Target, DUF5082 domain-containing protein from Listeria: MAANDAELLERINRNKEKRKKYKAVIKVIDSNRLNQSRSSDMSSTESFVDSNREKVQTMEMTNAYDYLDTLSSKLKTDLKDIDTYIDFAKDSIKSIQDLHETLESKKRSLDDKISDDVDKYNDGKMLWERELKGDGLFG

Starting minibinder: SARAIESRREEAASNPDGSDAADELSADLLELIESDDDDIDEEDLTRLLALWAAEIVIALKRSPPLARRFERAFRRALRR

Structure prediction before any mutation:
């Protein structure tokens, strides 16, 4: 009983510290809306890139003049730079959405483990000896 | 536009170097959150996420000016 209590308390405290890390990251995502779609911010630029990629390819395929090869290469680089910024933003938002779901799931699993260990630790203890399940008030 | 989105997705899948950066950032952050390393606290984790969020904002702000620069260069090319 006493040795088991020490192991339970250590595990409770370790899991509470890990839960704080999940909660902190979730809070930043939620507070700054990092997991929300920004497709309206990107859609006109995406359409611009798609349309002009085809135009540059057509210019390259029908090109009879050497100077257009250099210009075509530079134009391709410019479109790639734009596309890189758009793709990074889109991929980041998608990855943050997936991360958010994973963190919420793992936090719930930790909540359950902490609750079970606290119930075991509190069994047979006086009210002032008991451990709380949450971070304090509503946990 | 659905066709354009599908084409970009297929292109990213065939050349993953540029499109994998976000997944690597996400995986790295999750690994740090779950690590037993006592030196990584909440402040460190939120700082890393804030840096990532700043890069997203920068990327969104840079693409319209680059599109305008491209348009000017393309128009000049067509005049020749």
């Amino acid at each position: 009983m006493a040795a088991n209590d020490a192991e339970l308390l250590e595990r409770i405290n370790r899991n509470k510290e890990k839960r704080k890390k999940y909660k902190a990251v979730i809070k930043v995502i939620d507070s700054n809306r990092l997991n929300q779609s920004r497709s309206s911010d990107m859609s006109s630029t995406e359409s611009f890139v798609d349309s002009n990629r085809e135009k540059v390819q057509t210019m390259e395929m029908t090109n009879a003049y050497d100077y257009l090869d250099t210009l075509s290469s530079k134009l391709k680089t410019d479109l790639k730079d734009i596309d890189t910024y758009i793709d990074f933003a889109k991929d980041s938002i998608k990855s943050i959405q997936d991360l958010h779901e994973t963190l919420e799931s793992k936090k719930r699993s930790l909540d359950d483990k902490i609750s079970d260990d606290v119930d075991k630790y509190n069994d047979g203890k006086m009210l002032w000896e008991r451990e709380l399940k949450g971070d304090g008030l509503f946990g | 536009s659905a066709r354009a989105i599908e084409s970009r997705r297929e292109e990213a899948a065939s050349n993953p170097d540029g499109s994998d950066a976000a997944d690597e950032l996400s995986a790295d952050l999750l690994e740090l959150i779950e690590s037993d390393d006592d030196d990584i606290d909440e402040e460190d984790l939120t700082r890393l996420l804030a840096l990532w969020a700043a890069e997203i904002v920068i990327a969104l702000k840079r693409s319209p000016p680059l599109a305008r620069r491209f348009e000017r260069a393309f128009r000049r090319a067509l005049r020749r």

Every structure and effect described here comes from computational prediction, not from measurement.

## Round 1: A22M/S26V

A22M/S26V is predicted to weaken binding severely. Both positions lie on binder helix 2, where A22 sits against target D91 and S92, and S26 grazes target S95 and L99. The variant has no reliable placement on the target. Larger side chains may crowd this face, though either edit could be responsible, and the starting design remains the parent.

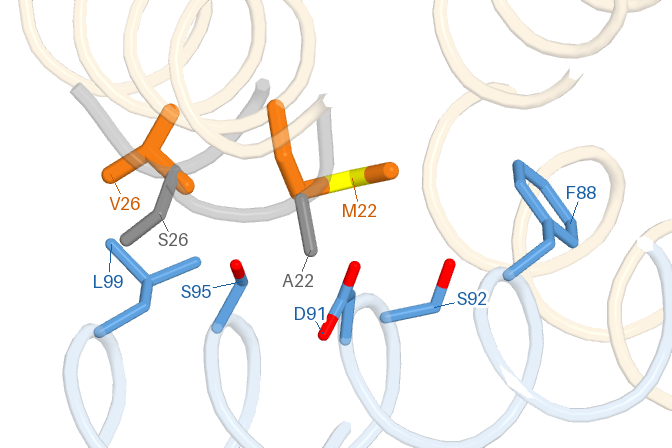
A22M/S26V near target F88, D91, S92, S95 and L99, with old side chains in gray, new ones in orange and target residues in blue. Each close-up shows one of several predicted models, with close polar atoms joined by dashes; some don't hold up in repeat predictions, and the text doesn't count them.

## Round 2: A73S

A73S, on binder helix 3, is predicted to be harmless but brings no gain. Alanine and serine both just brush target L75, so the added hydroxyl probably has little to disturb. Binder R80 loses a backbone hydrogen bond to target Y67 without apparent cost. The parent keeps A73.

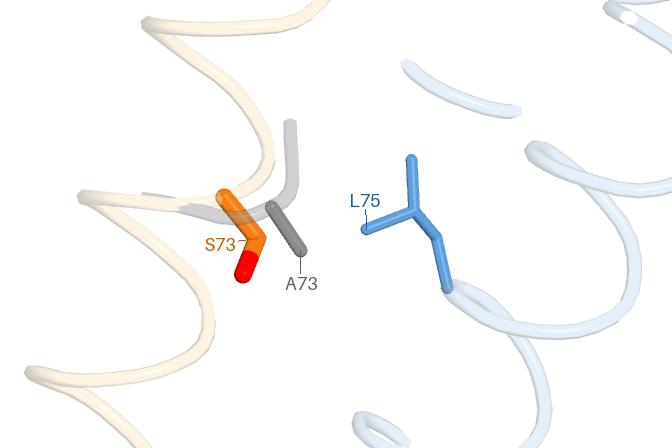
A73S beside target L75.

## Round 3: E34K

With E34K, the modelled interaction gets much weaker. In the parent, this helix 2 glutamate lies against target Y22 and K106, hydrogen bonding to the first and forming a salt bridge with the second. The variant cannot be docked with confidence, plausibly because lysine replaces an attractive charge pair with a repulsive one. E34 stays.

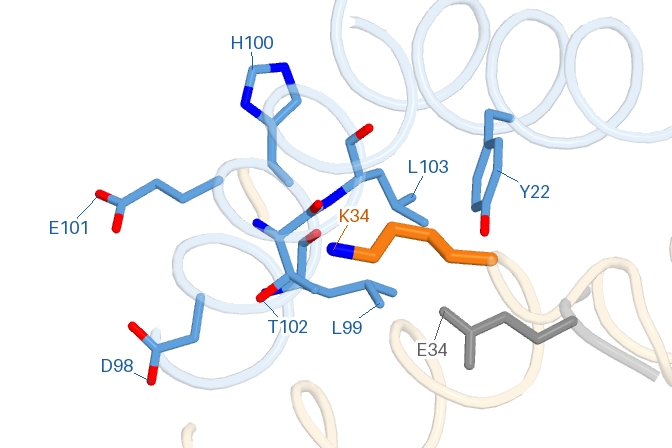
E34K laid onto the parent's pose, with target Y22, L99, T102 and L103 among the residues drawn.

## Round 4: L45I/E55K

L45I/E55K is expected to leave affinity about where it was. On binder helix 3, L45 touches target K21 and V25, whereas isoleucine keeps only K21 and neighboring T46 picks up V25. K55 rests on target F88 as the glutamate did, suggesting that this contact depends more on the side chain's carbon stem than on its charge. Neither edit is carried forward.

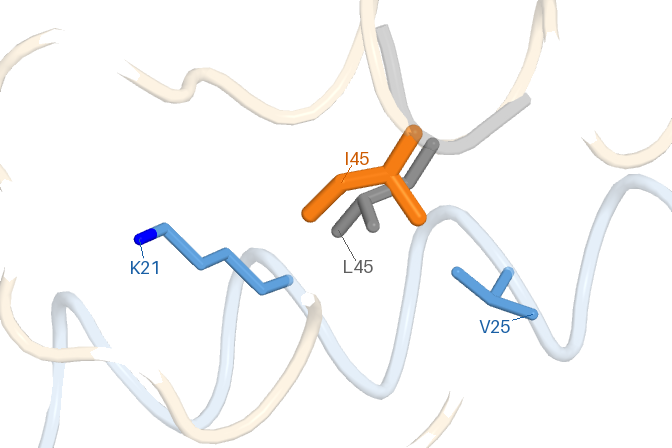
L45I with target K21 and V25.

## Round 5: R8H/S63A

R8H/S63A is predicted to strengthen binding. On binder helix 1, R8 gives up a salt bridge with target D50, and histidine finds no lasting partner. On helix 3, S63 lightly touches target T45, I82 and I86, and alanine adds Y85 to these glancing contacts.

Alanine favors a helix and may suit these largely nonpolar surroundings better than a hydroxyl does, but the gain cannot be assigned to either edit alone. The double variant becomes the parent.

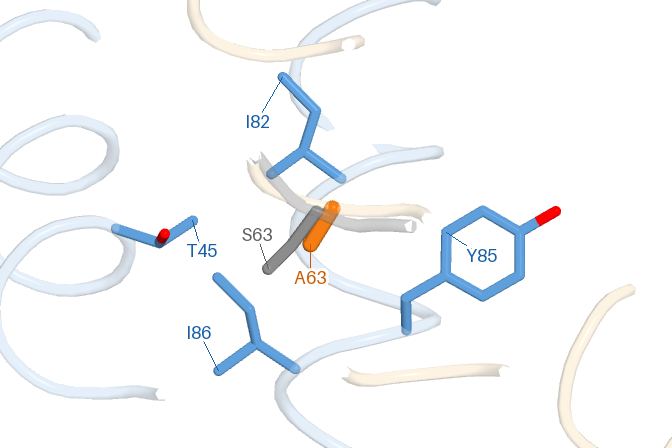
S63A among target T45, I82, Y85 and I86.

## Round 6: L29S

L29S is expected to reduce affinity sharply. The leucine, on binder helix 2, only skims target L99, yet the serine variant has no dependable pose. So faint a contact hardly explains the loss. Perhaps leucine supports the binder's own fold in a way that a small polar residue cannot, and it remains in the parent.

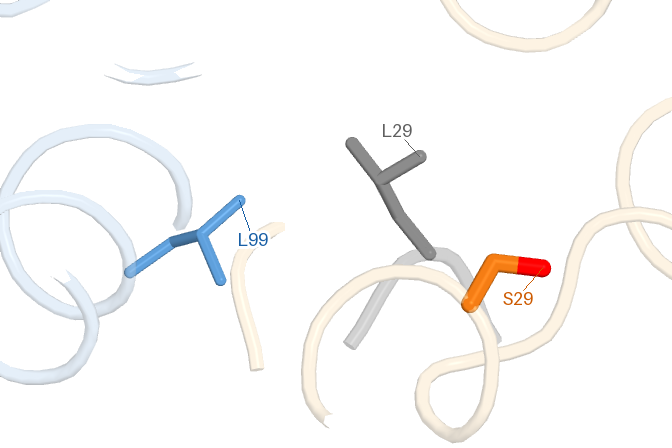
L29S laid onto the parent's pose, near target L99.

## Round 7: S19L/E42I

The modelled interaction gets weaker with S19L/E42I. On binder helix 2, L19 preserves the serine's backbone hydrogen bond to target D91 and adds side-chain contact with it. On helix 3, I42 still lies against target K20, K21 and A24, but loses the glutamate's salt bridge to K20 along with its unfavorable closeness to target E17.

That salt bridge may be worth more than the repulsion costs, or leucine may be a poor neighbor for an aspartate. Both edits are dropped.

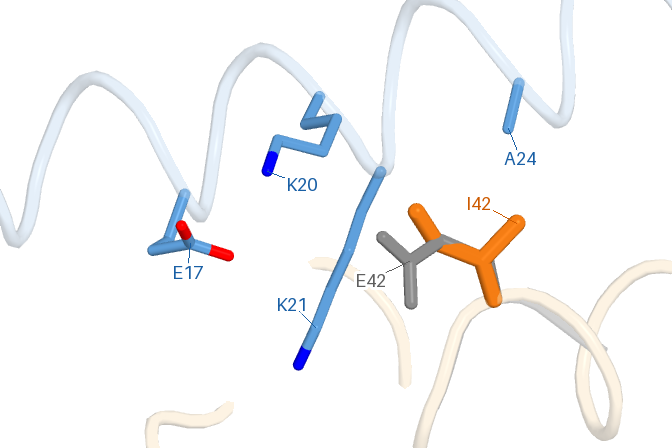
E42I with target E17, K20, K21 and A24.

## Round 8: E55V

E55V is predicted to be very harmful. Valine still touches target F88 from helix 3, while binder S19 loses its backbone hydrogen bond to target D91 and binder A22 regains contact with target S92. These small changes do not readily explain the drop.

Since lysine was tolerated here alongside L45I, negative charge is probably not the requirement. A long, helix-friendly side chain with a polar tip may fit better than short, beta-branched valine. The parent retains E55.

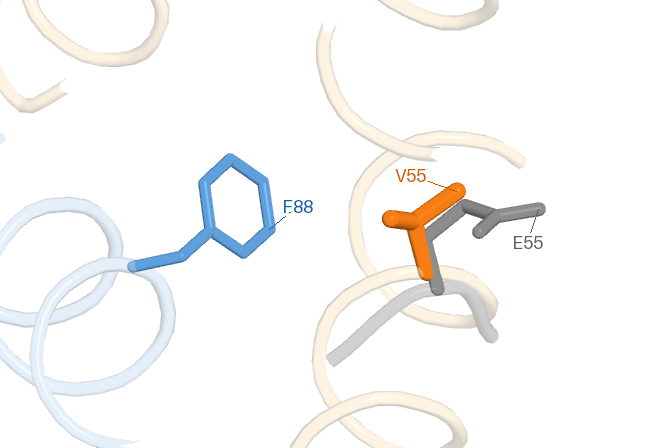
E55V against target F88.

## Round 9: I33Y/W52H

I33Y/W52H is predicted to weaken binding greatly. Binder I33, on helix 2, nestles among target K21, Y22, V25 and L103, whereas tyrosine meets L99, T102 and L103. On helix 3, histidine keeps the tryptophan's hydrogen bond to target S92 and its contact with I96, but no longer reaches S95.

The binder also shifts on the target, and its S19, A22 and D23 lose interactions with target D91 and S95. Tyrosine may be too bulky for its niche, histidine too small for its own, or both. Neither is kept.

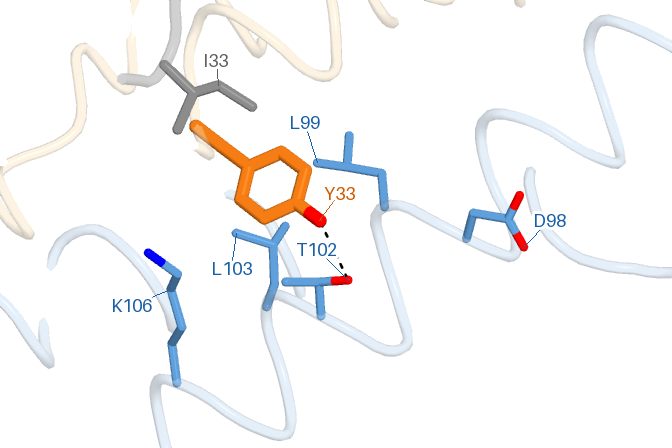
I33Y with the parent laid onto the new pose, near target L99, T102, L103 and K106.

## Round 10: L49K

L49K is expected to reduce affinity drastically. From binder helix 3, the leucine fits against a hydrophobic patch formed by target V28, I29 and L34. With lysine, no convincing complex emerges, probably because its charge would be stripped of water among side chains that cannot compensate. The parent is unchanged.

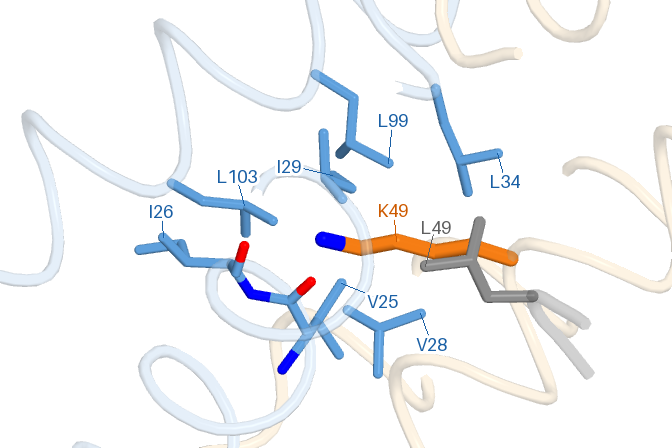
L49K laid onto the parent's pose, with target V25, V28, I29 and L34.

## Round 11: A53M/L66F

A53M/L66F, a pair on binder helix 3, is predicted to be harmful. A53 touches target L34, while the longer methionine meets I29 and N32 instead. F66 lies against target I82 and Y85, just as leucine did.

Binder E34 gains a backbone hydrogen bond to target K18, but extra bulk at one or both edited sites seems to spoil an already adequate fit. The parent keeps A53 and L66.

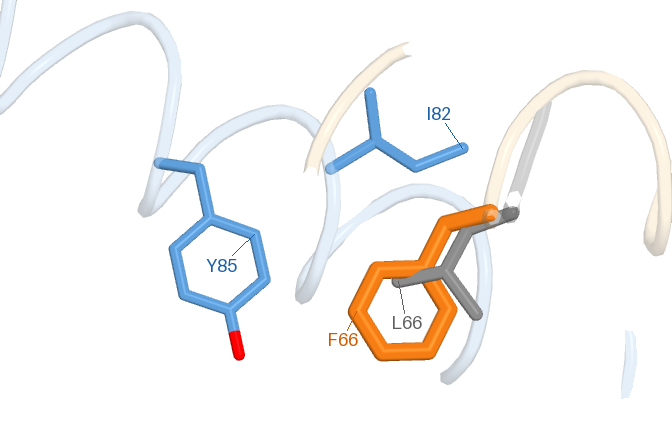
L66F with target I82 and Y85.

## Round 12: L25E/A59K

L25E/A59K makes no appreciable difference to the modelled interaction. On binder helix 2, L25 is at the fringe of target F88, and glutamate makes no persistent contact. On helix 3, K59 keeps the alanine's contact with target Y85 and extends to F88.

Elsewhere, binder D23 and E34 gain backbone hydrogen bonds, while binder I33, E34 and L45 lose some packing. The gains and losses may cancel, and the edits are not adopted.

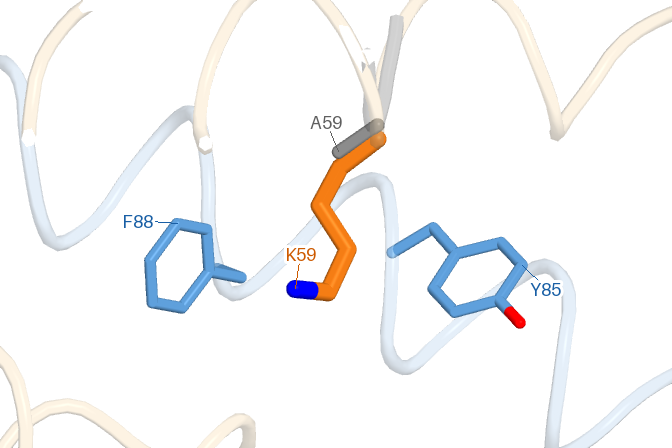
A59K alongside target Y85 and F88.

## Round 13: R9I

R9I is predicted to enhance affinity. Neither arginine nor isoleucine at this helix 1 position holds a contact with the target, so the benefit appears indirect. Nearby, binder A13 now meets target F88, and P16, in the following loop, settles against target T84 and F88. Binder T46 loses contact with target A24.

Isoleucine may change how helix 1 rests on the remainder of the binder, bringing its end over the exposed aromatic ring. R9I joins R8H/S63A in the new parent.

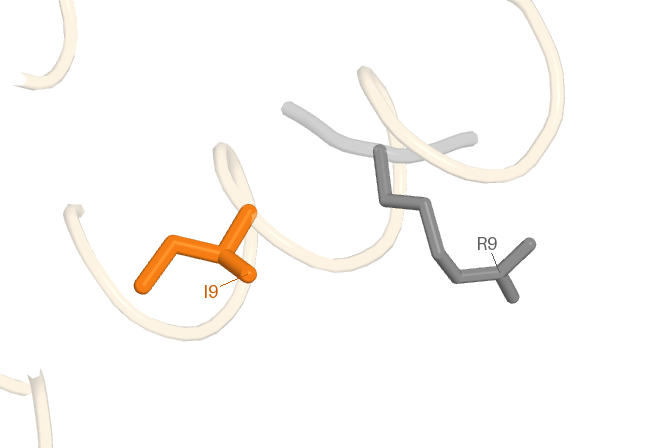
R9I with the previous parent laid onto the new pose, and no target residue close enough to be drawn.

## Round 14: F70Q

The modelled interaction weakens with F70Q. The phenylalanine, on binder helix 3, occupies a pocket lined by target F48, N52, L75, D78 and L79, of which glutamine reaches only L75. A flexible polar chain presumably cannot replace a broad ring against these nonpolar surfaces. F70 is retained.

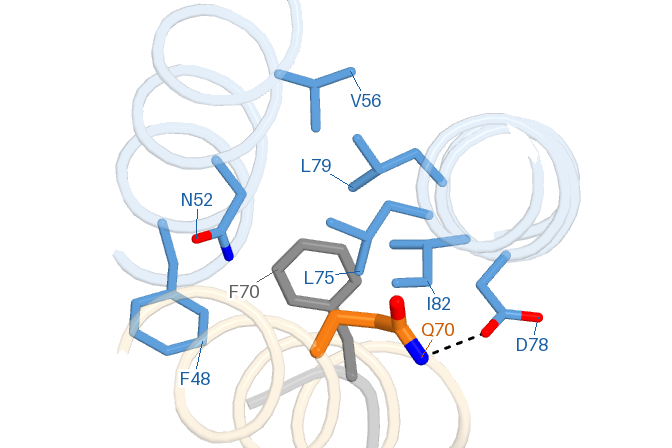
F70Q among target F48, N52, L75, D78 and L79.

## Round 15: A12P

A12P is predicted to weaken binding. Proline touches target F88 from binder helix 1, as the parent's alanine does, but binder A13 and P16 both leave that ring. Binder A22 also loses a backbone hydrogen bond to target S95.

Proline has a constrained backbone and no amide hydrogen, so it probably distorts the end of the helix and undoes much of the packing that came with R9I. The edit is discarded.

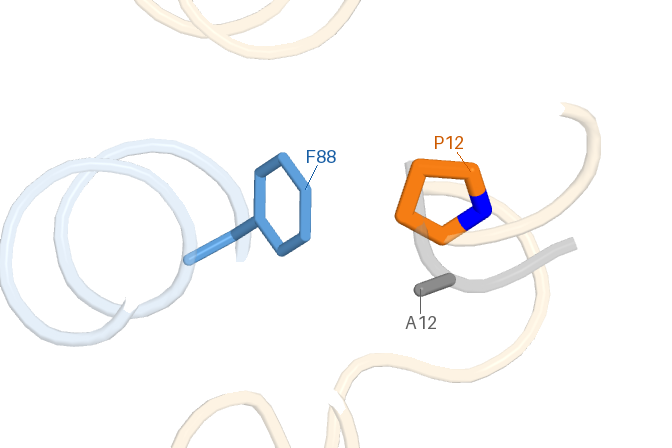
A12P beside target F88.

## Round 16: S26A

S26A is expected to have essentially no effect on affinity. On binder helix 2, the serine's light touch on target S95 and L99 becomes firmer contact between alanine and S95. Meanwhile, binder W52 loses S95, and binder D23 approaches the like-charged target D98.

The hydroxyl therefore seems dispensable. Valine here accompanied a large predicted loss in round 1, but A22M could account for that. The parent keeps S26.

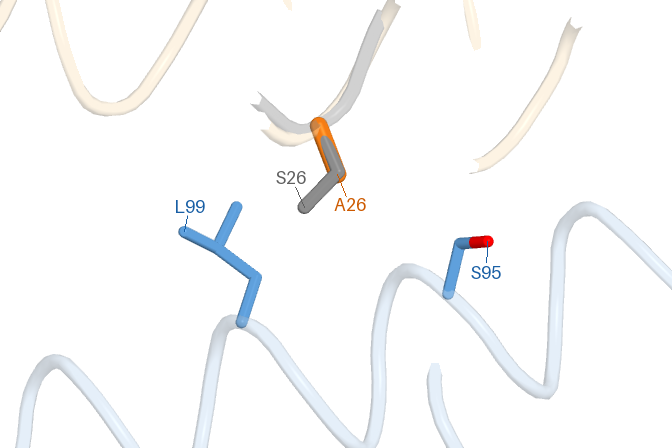
S26A near target S95 and L99.

## Round 17: D36E/L49Q

D36E/L49Q is predicted to be strongly harmful. In the loop between binder helices 2 and 3, E36 turns the aspartate's slight contact with target K18 into a salt bridge. Q49, however, keeps target V28 while losing I29 and L34, and binder A22, L45 and W52 also lose interactions.

The edits are not separated, but together with L49K the result suggests that this patch needs a hydrophobic partner and that an added salt bridge does not make up for one. Neither edit is carried forward.

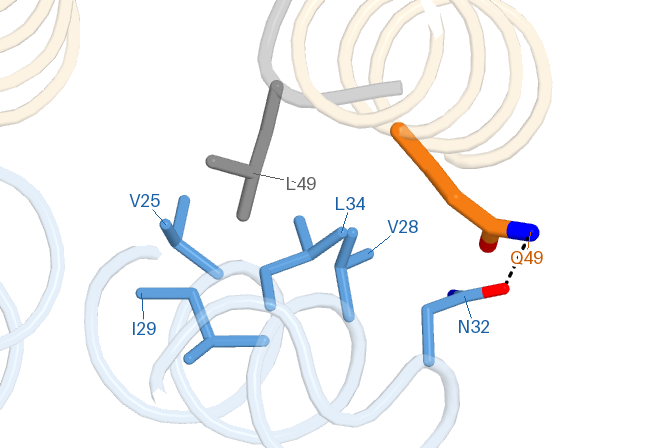
L49Q with target V25, V28, I29, N32 and L34.

## The final design

The best design is the round 13 parent, R8H/R9I/S63A. It has a confidently modelled interface and is predicted to bind far more strongly than the starting design.

Final sequence: SARAIESHIEEAASNPDGSDAADELSADLLELIESDDDDIDEEDLTRLLALWAAEIVIALKRAPPLARRFERAFRRALRR

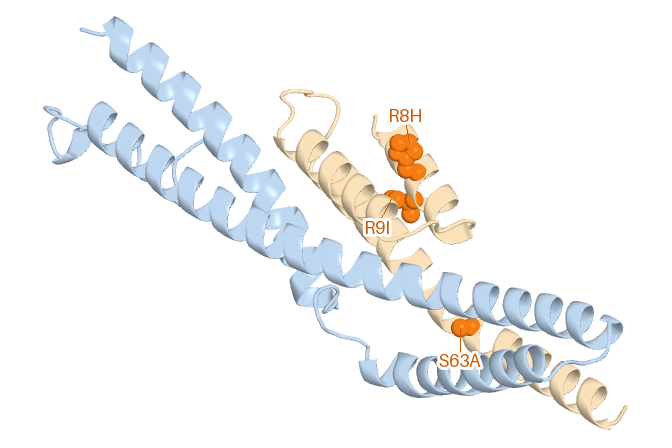
The final complex, with the target in pale blue, the binder in pale orange and side chains that differ from the start as orange spheres.

## What this target wants

The predictions favor a long helix presenting well-fitted hydrophobic side chains. Binder position 49 prefers leucine against target V28, I29 and L34, and position 70 prefers an aromatic ring beside target F48, L75 and L79. Binder I33 at target Y22, V25 and L103, and W52 at target S92 and I96, also look worth preserving, although they were only changed together.

Among polar contacts, the best support is for an acidic binder residue at 34, facing target Y22 and K106, with less certain support for E42 beside target K20. Target F88 seems best served by binder A12, A13 and P16 and a long, polar-tipped side chain at 55. Away from direct contact, the predictions favor isoleucine at binder position 9 and leucine at 29, while H8 and A63 are supported as a pair.

The changes to avoid in the binder are polar residues at 49 or 70, a positive charge at 34, serine at 29, valine at 55 and proline at 12. Added bulk at 22 and 26, or at 53 and 66, is also disfavored in the combinations tried.